# Fitting a helical minibinder to a Bacillales group-specific protein

This site on a group-specific protein from Bacillales posed a problem of mixed chemistry. Aromatic rings and methionines lay among charged side chains and exposed backbone, so a binder had to cover greasy surface without stranding polar groups away from water.

Target sequence: MILLFSFPIIEANAQPKKCPVLSELKKTSIKDRKEVIEALNTLIPKTYGTGIDDFPDMYTKWNVVTAKPFPKTIGNKEEKNYFGMAKTFCGKEIAEKSWLVRLDFPKAPGADLAQGQIFLAKSKEKGWFVWFRYH

Starting minibinder, 86 residues: SGLTKEEQLEEFRERVLALLAEIEPLAAGLPPDSAGGVRRKQYEFDQLHNAMANDPEITDEELQMLMDFFEQVLENPRAFVRAAAQ

In silico complex, binder last:
């Protein structure tokens, strides 16, 4: 599928990516990291096996570079940028209840295609889910 | 700068579209996974631009930070495509 950049009128009318509902999110902490890593076995194939990326074999193996709750104001420059992105998409409260997971895909060619960043949250009823993919 | 948020976002769009227009023809002669990366960047730009445009609380510092971050990420695919084309 080819994404077309349309003039602002079409962009304003399009359905935006839906944000998590704050009241449905569970508070989490770094203690939940093992559970997050285990959830990735389901979430990564679901996230990277669809959409405009028709490269299913490229994403069948991954390494977890980072898996932690979003820092509010402290962290390296890249983590600050990803938090700012999450905040701009869905607001500060959603971002603060979310996790940054950064991935490396060893089967992918090139440095940029070999990286993935996803934002995760935990639903009180449905468990861990991905609400945004960047790469 | 003395630009409004709307003017900054329009200049951001112009810079990104120019970079993607440079990359796309070069990627067309490469393996399909390289071309897929370009389409992914186009999609990600649209989402980010729309999110920033609709964020009434975004500060000028945050706006500049996110625009710079996205453009820096584009430099890697640009360099990759140029190297592969030689």
């Amino acid at each position: 599928m080819i994404l077309l950049f349309s003039f602002p009128i079409i962009e304003a009318n399009a359905q935006p990516k839906k944000c998590p509902v704050l009241s449905e999110l569970k508070k989490t902490s770094i203690k939940d990291r093992k559970e997050v890593i285990e959830a990735l076995n389901t979430l990564i194939p679901k996230t990277y096996g669809t959409g405009i990326d028709d490269f299913p074999d490229m994403y069948t193996k991954w390494n977890v570079v980072t898996a932690k709750p979003f820092p509010k104001t402290i962290g390296n420059k890249e983590e600050k940028n990803y938090f700012g992105m999450a905040k701009t998409f869905c607001g500060k409260e959603i971002a603060e209840k979310s996790w940054l997971v950064r991935l490396d895909f060893p089967k992918a060619p090139g440095a940029d295609l070999a990286q993935g960043q996803i934002f995760l949250a935990k639903s009180k009823e449905k468990g861990w889910f991905v609400w945004f993919r960047y790469h | 700068s003395g630009l409004t948020k709307e003017e900054q976002l329009e200049e951001f769009r112009e810079r990104v579209l120019a970079l993607l227009a440079e990359i796309e023809p070069l990627a067309a002669g490469l393996p399909p996974d390289s071309a897929g990366g370009v389409r992914r960047k186009q999609y990600e730009f649209d989402q980010l631009h729309n999110a920033m445009a609709n964020d009434p609380e975004i500060t000028d510092e945050e706006l500049q930070m996110l625009m710079d971050f996205f453009e820096q990420v584009l430099e890697n695919p640009r360099a990759f495509v140029r190297a592969a084309a030689q």

All structures here were modelled, and every effect on binding came from a computed interface score rather than an experiment. Each mutant was made from, and compared with, the best design up to that point, called the reference. Mutations are always in the binder, and target residues are identified as such.

## Helix 2 and its neighbours

Q47P sharply decreased predicted affinity. Binder Q47 had rested against target F89, and the mutant could not be placed reliably on the target. Proline lacks the amide hydrogen that a helix needs, so distortion of helix 2 was a plausible cause.

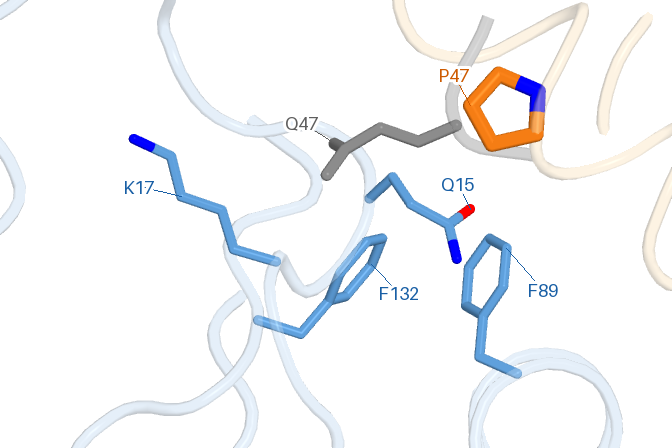
Q47P, with the old side chain gray, the new one orange, and target residues including F89 and F132 blue. Each close-up shows one of several predicted models, with close polar atoms joined by dashes; only those that persist from model to model count as bonds in the text.

E44A was far inferior by the score. The glutamate, on helix 2, had lain against target Y134 and H135 and hydrogen-bonded to the H135 backbone. Alanine's side chain cannot accept that bond, which may explain why no dependable binding mode emerged.

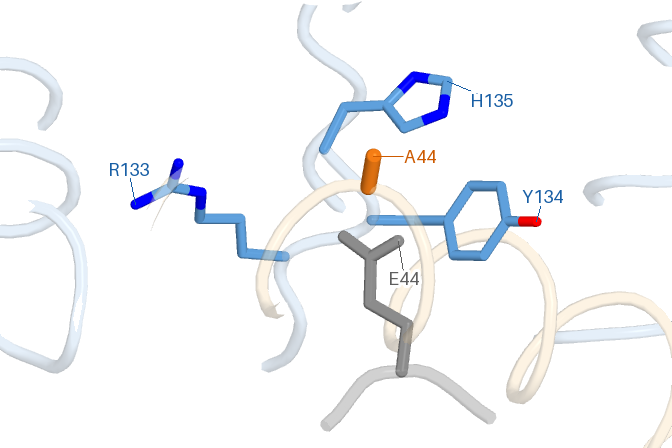
E44A laid onto the reference pose, with target R133, Y134 and H135.

Combining R13W, Q42M and F70I greatly decreased predicted affinity. Binder R13 had made no persistent contact, while Q42 had touched target F5 and F70 had met target Y134. The mutant's placement was uncertain, and no single mutation could be blamed.

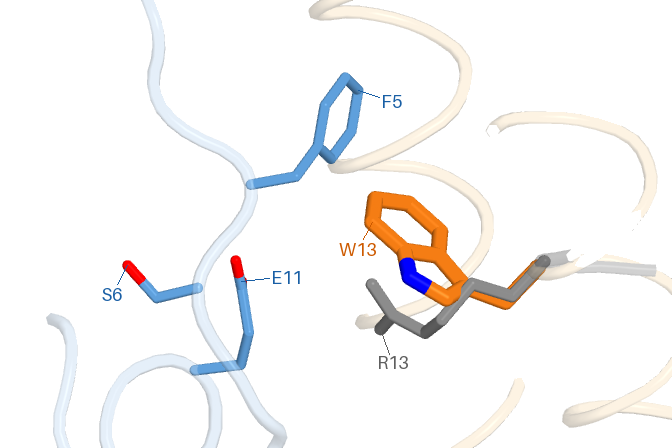
R13W laid onto the reference pose, with target F5, S6 and E11.

The mutant carrying Q42F, E44N and F70G was inferior by the score. It altered side chains that had met target F5, Y134 and H135, and gave no trustworthy complex. Shortening residue 44 or putting flexible glycine into helix 3 could each have contributed.

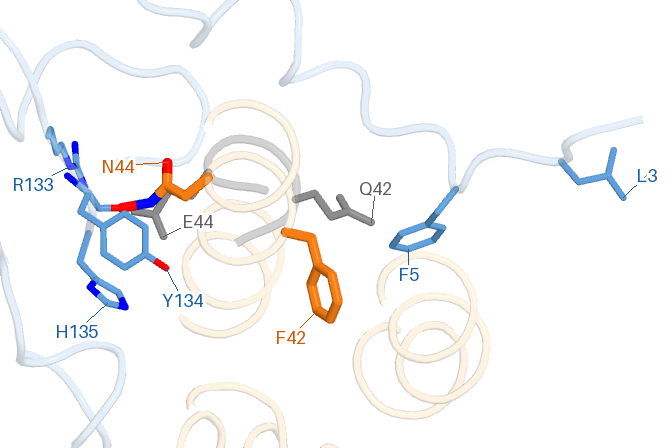
E44N and Q42F, with target L3, F5, Y134 and H135.

K41Y greatly increased predicted affinity and became the reference. The lysine on helix 2 had hydrogen-bonded to target H135, whereas tyrosine packed against that histidine and hydrogen-bonded to target D112. The binder shifted, and its E44 gained a further hydrogen bond to target H135. A ring probably offered the histidine a better surface than a flexible chain had.

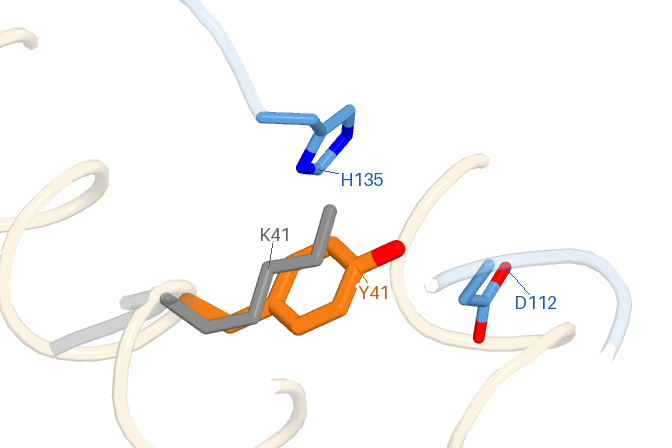
K41Y, with target D112 and H135.

## Around the target helix from K80 to F89

D55T, made with Y41 in place, was far inferior by the score. This binder loop aspartate had touched and hydrogen-bonded to target T88, and with threonine the docking became uncertain. A neutral, branched side chain may have preserved neither the bond nor the loop's shape.

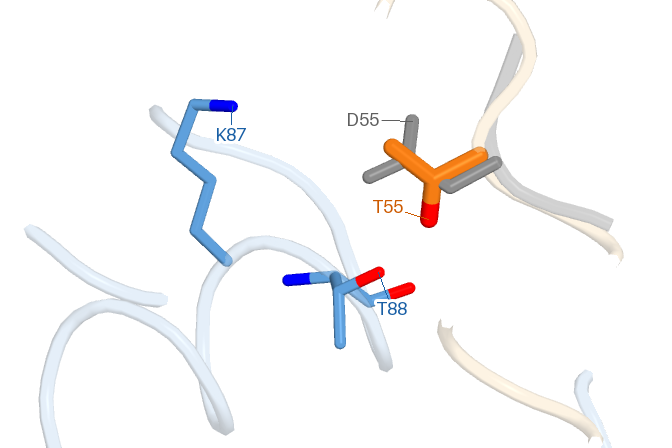
D55T laid onto the reference pose, with target K87 and T88.

With E62F, predicted affinity decreased steeply. Binder E62, on helix 3, had formed a salt bridge with target K87, and the mutant had no reliable orientation. Phenylalanine presumably left the lysine unpaired while adding bulk at a polar spot.

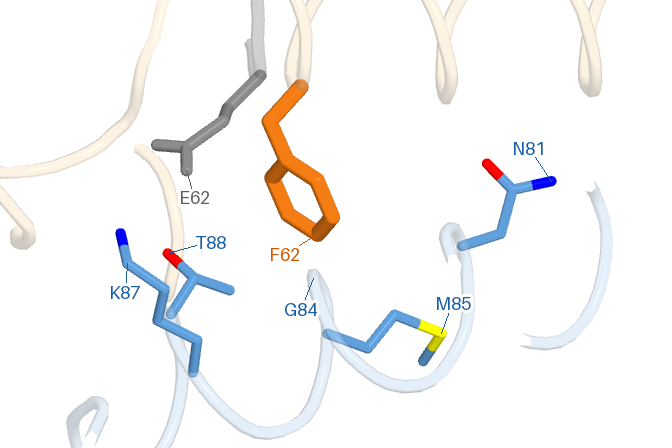
E62F laid onto the reference pose, with target G84, K87 and T88.

M65R was likewise far inferior by the score. The helix 3 methionine had lain along target K80 and N81. Placing a positive charge beside that lysine was a likely liability, although the complex was too uncertain to confirm it.

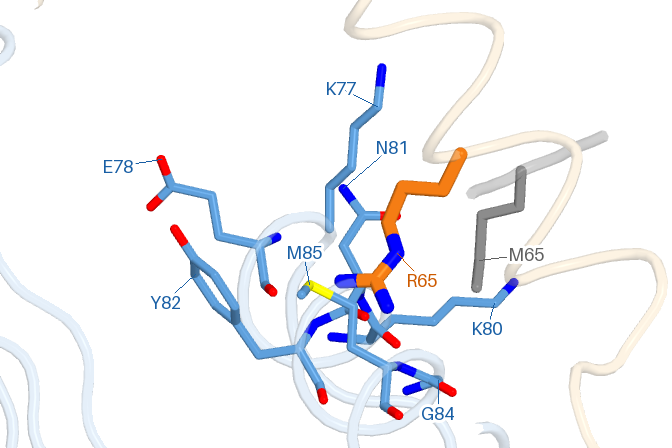
M65R laid onto the reference pose, with target residues including K80 and N81.

L48W caused a large decrease in predicted affinity. The helix 2 leucine had only grazed target M85, T88 and F89, and tryptophan packed against target M85 and Y134. Although binder Y41 gained a hydrogen bond to target H135, D55 lost its bond to target T88, M65 left target N81, and R39 left target D53. The large ring seemed to win local contact by disturbing the wider fit.

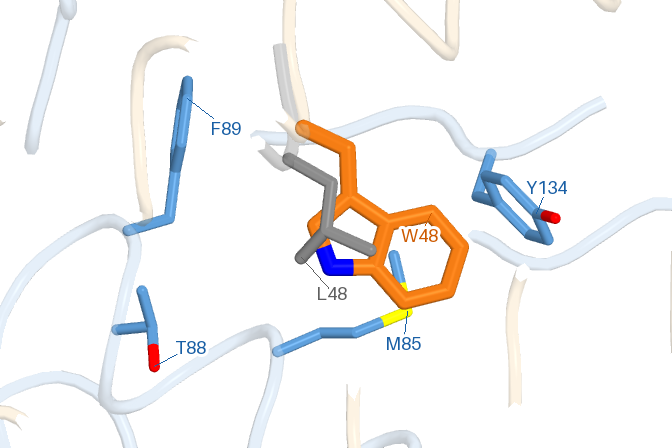
L48W, with target M85, T88, F89 and Y134.

## The target's C-terminal residues and nearby loops

E44L was far inferior by the score. Binder E44 had packed on target Y134 and H135 and bonded to both backbone and side chain of the histidine; leucine gave no convincing arrangement. Taken with alanine, this suggested that the position needed its hydrogen bonds, for which nonpolar bulk was no substitute.

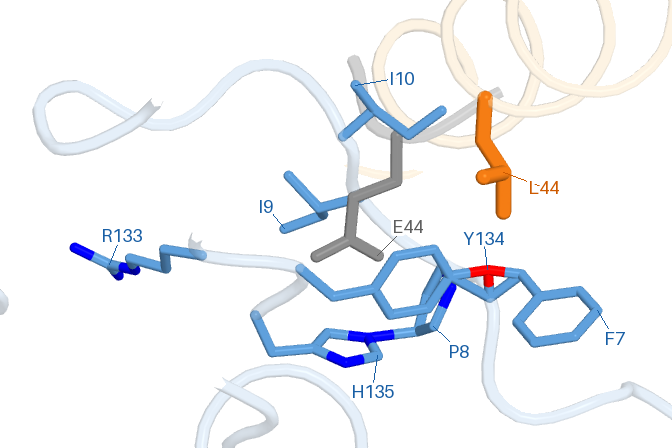
E44L, with target residues including I10, R133, Y134 and H135.

P77F increased predicted affinity and was carried forward. The helix 3 proline had touched target D112, while phenylalanine reached target L113. Binder Y41 gained a hydrogen bond to that leucine's backbone, D33 gained contact with target P109, and V73 replaced N76 against target D112. Covering the leucine probably helped, as might removing a proline from the helix.

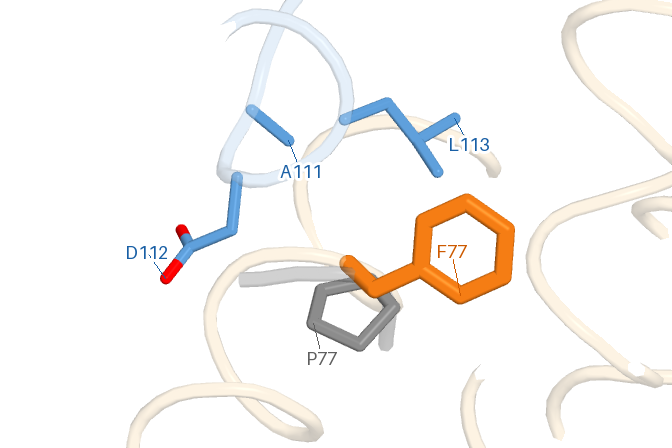
P77F, with target A111, D112 and L113.

Together, D33V, S34Y and V73N were superior by the score, and all three entered the reference. On helix 2, V33 kept the aspartate's contacts with target F55, M58 and P109 and added L113, while residue 34 moved from target P109 to L113. On helix 3, residue 73 traded packing against target D112 and H135 for a hydrogen bond to target Y134. Binder R40 gained a salt bridge to target D53, and Y41 returned from target L113 to D112. Better coverage of the nonpolar patch was a reasonable explanation, but the credit could not be divided.

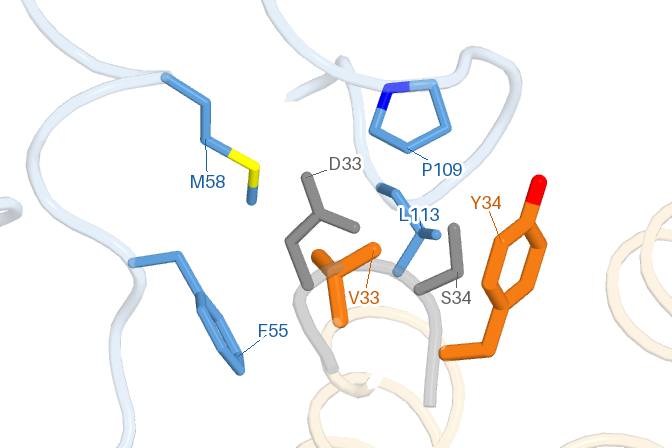
D33V and S34Y, with target F55, M58, P109 and L113.

N73D, E75R and F80L left predicted affinity essentially unchanged. Binder D73 hydrogen-bonded to target Q115 and H135 as well as Y134, but sat near the like charge of target D112. Binder Y41 exchanged its bonds to target D112 and H135 for one to Q115. L80 kept target G110 and L113 but lost P109 and A111, and binder residue 75 still made no steady contact. Gains and losses may have cancelled.

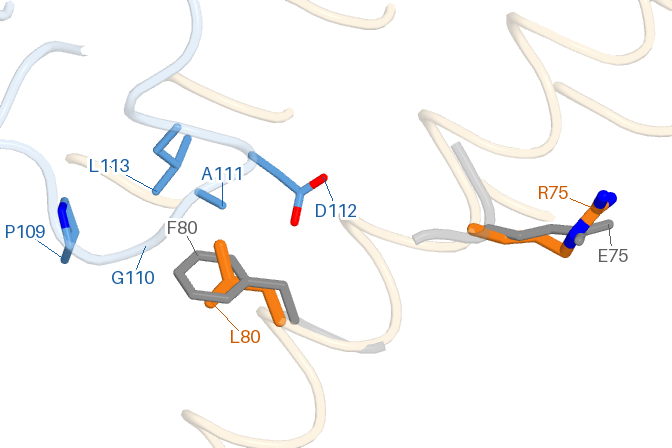
F80L and E75R, with the target loop from P109 to L113.

F80Y was comparable to the reference by the score. The helix 3 phenylalanine had covered target P109, G110, A111 and L113. Tyrosine retained the G110 and A111 contacts and hydrogen-bonded to the target backbone at P109 and G110, apparently an even exchange of packing for polar contact.

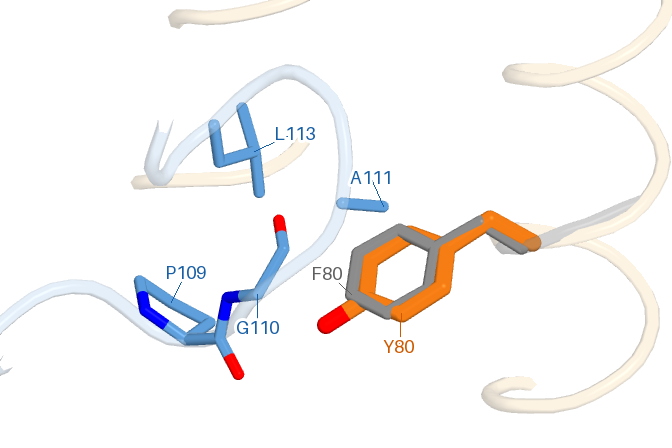
F80Y, with target P109, G110, A111 and L113.

With F80E, predicted affinity held steady. Glutamate gave up the ring's broader coverage, lying against target G110 and D112 and bonding to the backbone of A111 and D112. Binder R40 switched a salt bridge from target D53 to D112. The loop's accessible backbone seemed to suit a carboxylate about as well as a ring.

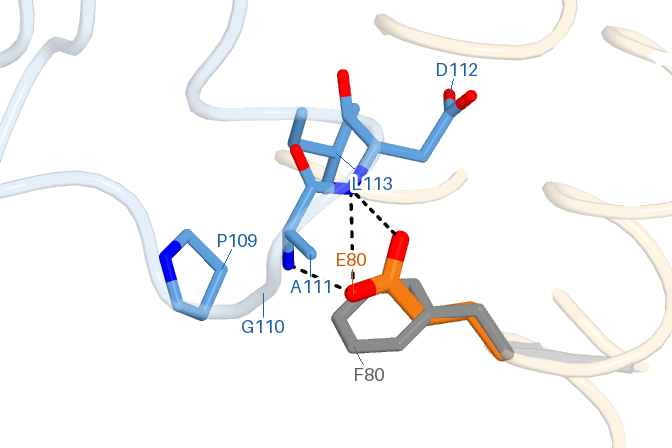
F80E, with the target loop from P109 to L113.

The combination of P32E, V33A and Y41F was about level by the score. Binder residue 32 still touched target F55, A33 kept only target P109, and F80 lost target L113. F41 packed on target D112 and H135 without tyrosine's hydrogen bonds. This hinted that the ring mattered more than the hydroxyl, though the accompanying mutations could have masked a cost.

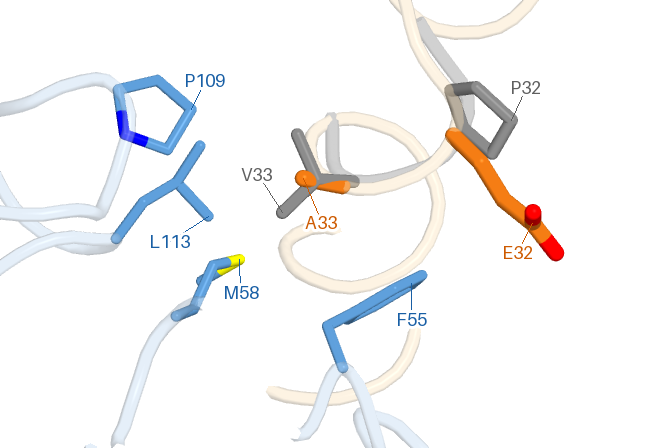
V33A and P32E, with target F55, M58, P109 and L113.

## The surface around target M85 and the interface rim

R40T, L66Y and F70L together decreased predicted affinity. Binder R40 had formed salt bridges with target D53 and D54, whereas threonine merely brushed target H135. Y66 kept target G84 but lost M85, and L70 still met target Y134. New contacts from binder Y43 to target I10, and from L48 to target F89 and Y134, did not compensate. The lost charge pairs and methionine contact were both plausible causes.

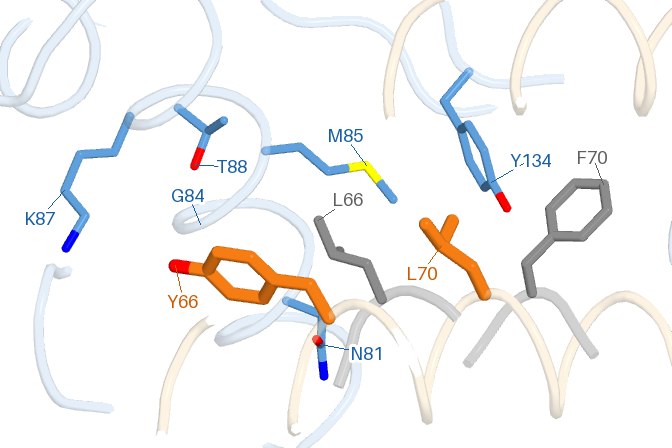
L66Y and F70L, with target residues including G84, M85 and Y134.

The mutant with E24F, V33E and F80E roughly matched the reference by the score. Residue 24, on helix 1, had no lasting target contact in either form. E33 kept target F55, M58 and P109 but lost L113, and E80 again bonded to the target backbone at A111 and D112. Binder Y34 gained a bond to the backbone of target P109, while R40 lost its bridge to target D53. These positions appeared to tolerate charge.

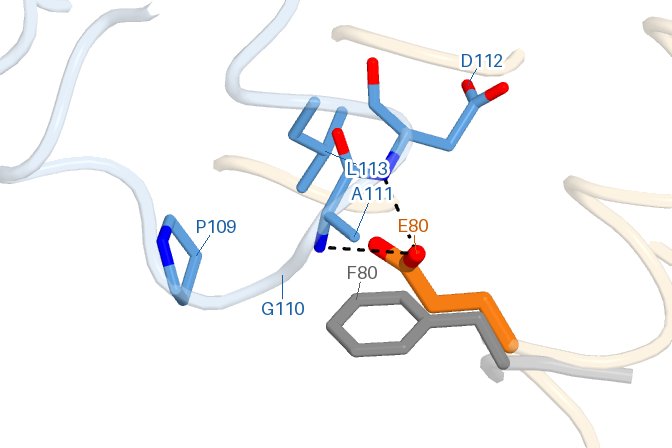
F80E, with target P109, G110, A111, D112 and L113.

F69H made no appreciable difference to predicted affinity. The helix 3 phenylalanine had contacted target E78, N81, Y82 and M85. Histidine stayed against target N81 and Y82 and hydrogen-bonded to E78 and N81, perhaps offsetting the lost methionine contact.

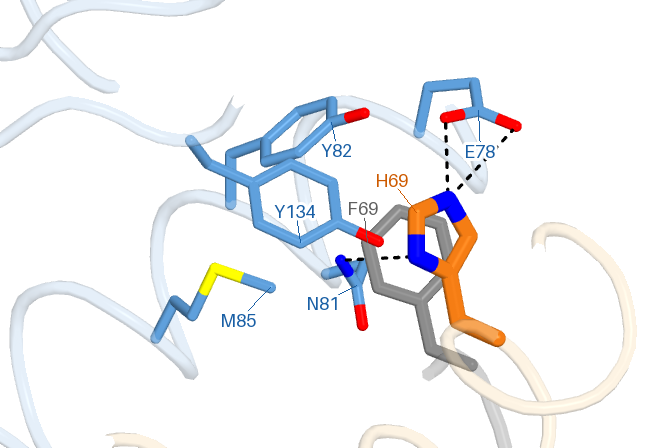
F69H, with target E78, N81, Y82 and M85.

## The whole interface

The best design carried D33V, S34Y, K41Y, V73N and P77F. It was far superior to the start by the score, and its interface was predicted with confidence.

Final sequence: SGLTKEEQLEEFRERVLALLAEIEPLAAGLPPVYAGGVRRYQYEFDQLHNAMANDPEITDEELQMLMDFFEQNLENFRAFVRAAAQ

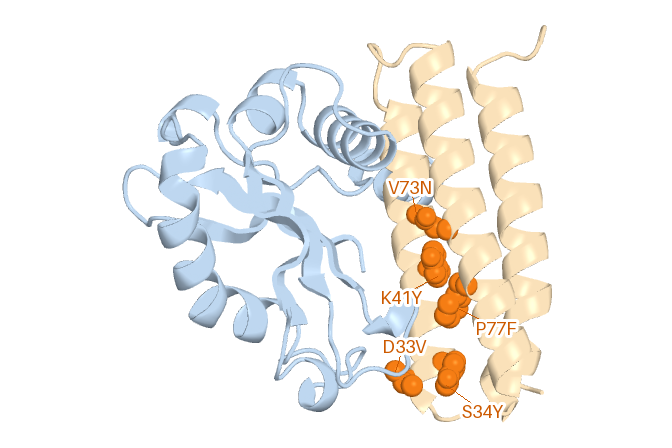
The final complex, with the target pale blue, the binder pale orange, and side chains that differ from the start as orange spheres.

The predictions favored a binder that held target H135 with an aromatic ring at position 41 and a hydrogen-bonding glutamate at 44. Along the target helix, they favored aspartate at 55 for target T88, glutamate at 62 for target K87, and methionine at 65 beside target K80. Phenylalanine at 77 suited target L113. Binder V33, Y34 and N73 were supported only as a group, as was keeping R40, L66 and F70.

Other binder positions left more freedom: 80 accepted aromatic or acidic side chains, 69 accepted histidine, and 33 took alanine or glutamate within combined mutants. The predictions argued against proline at 47, tryptophan's bulk at 48, positive charge at 65, and removing the carboxylates at 44, 55 or 62.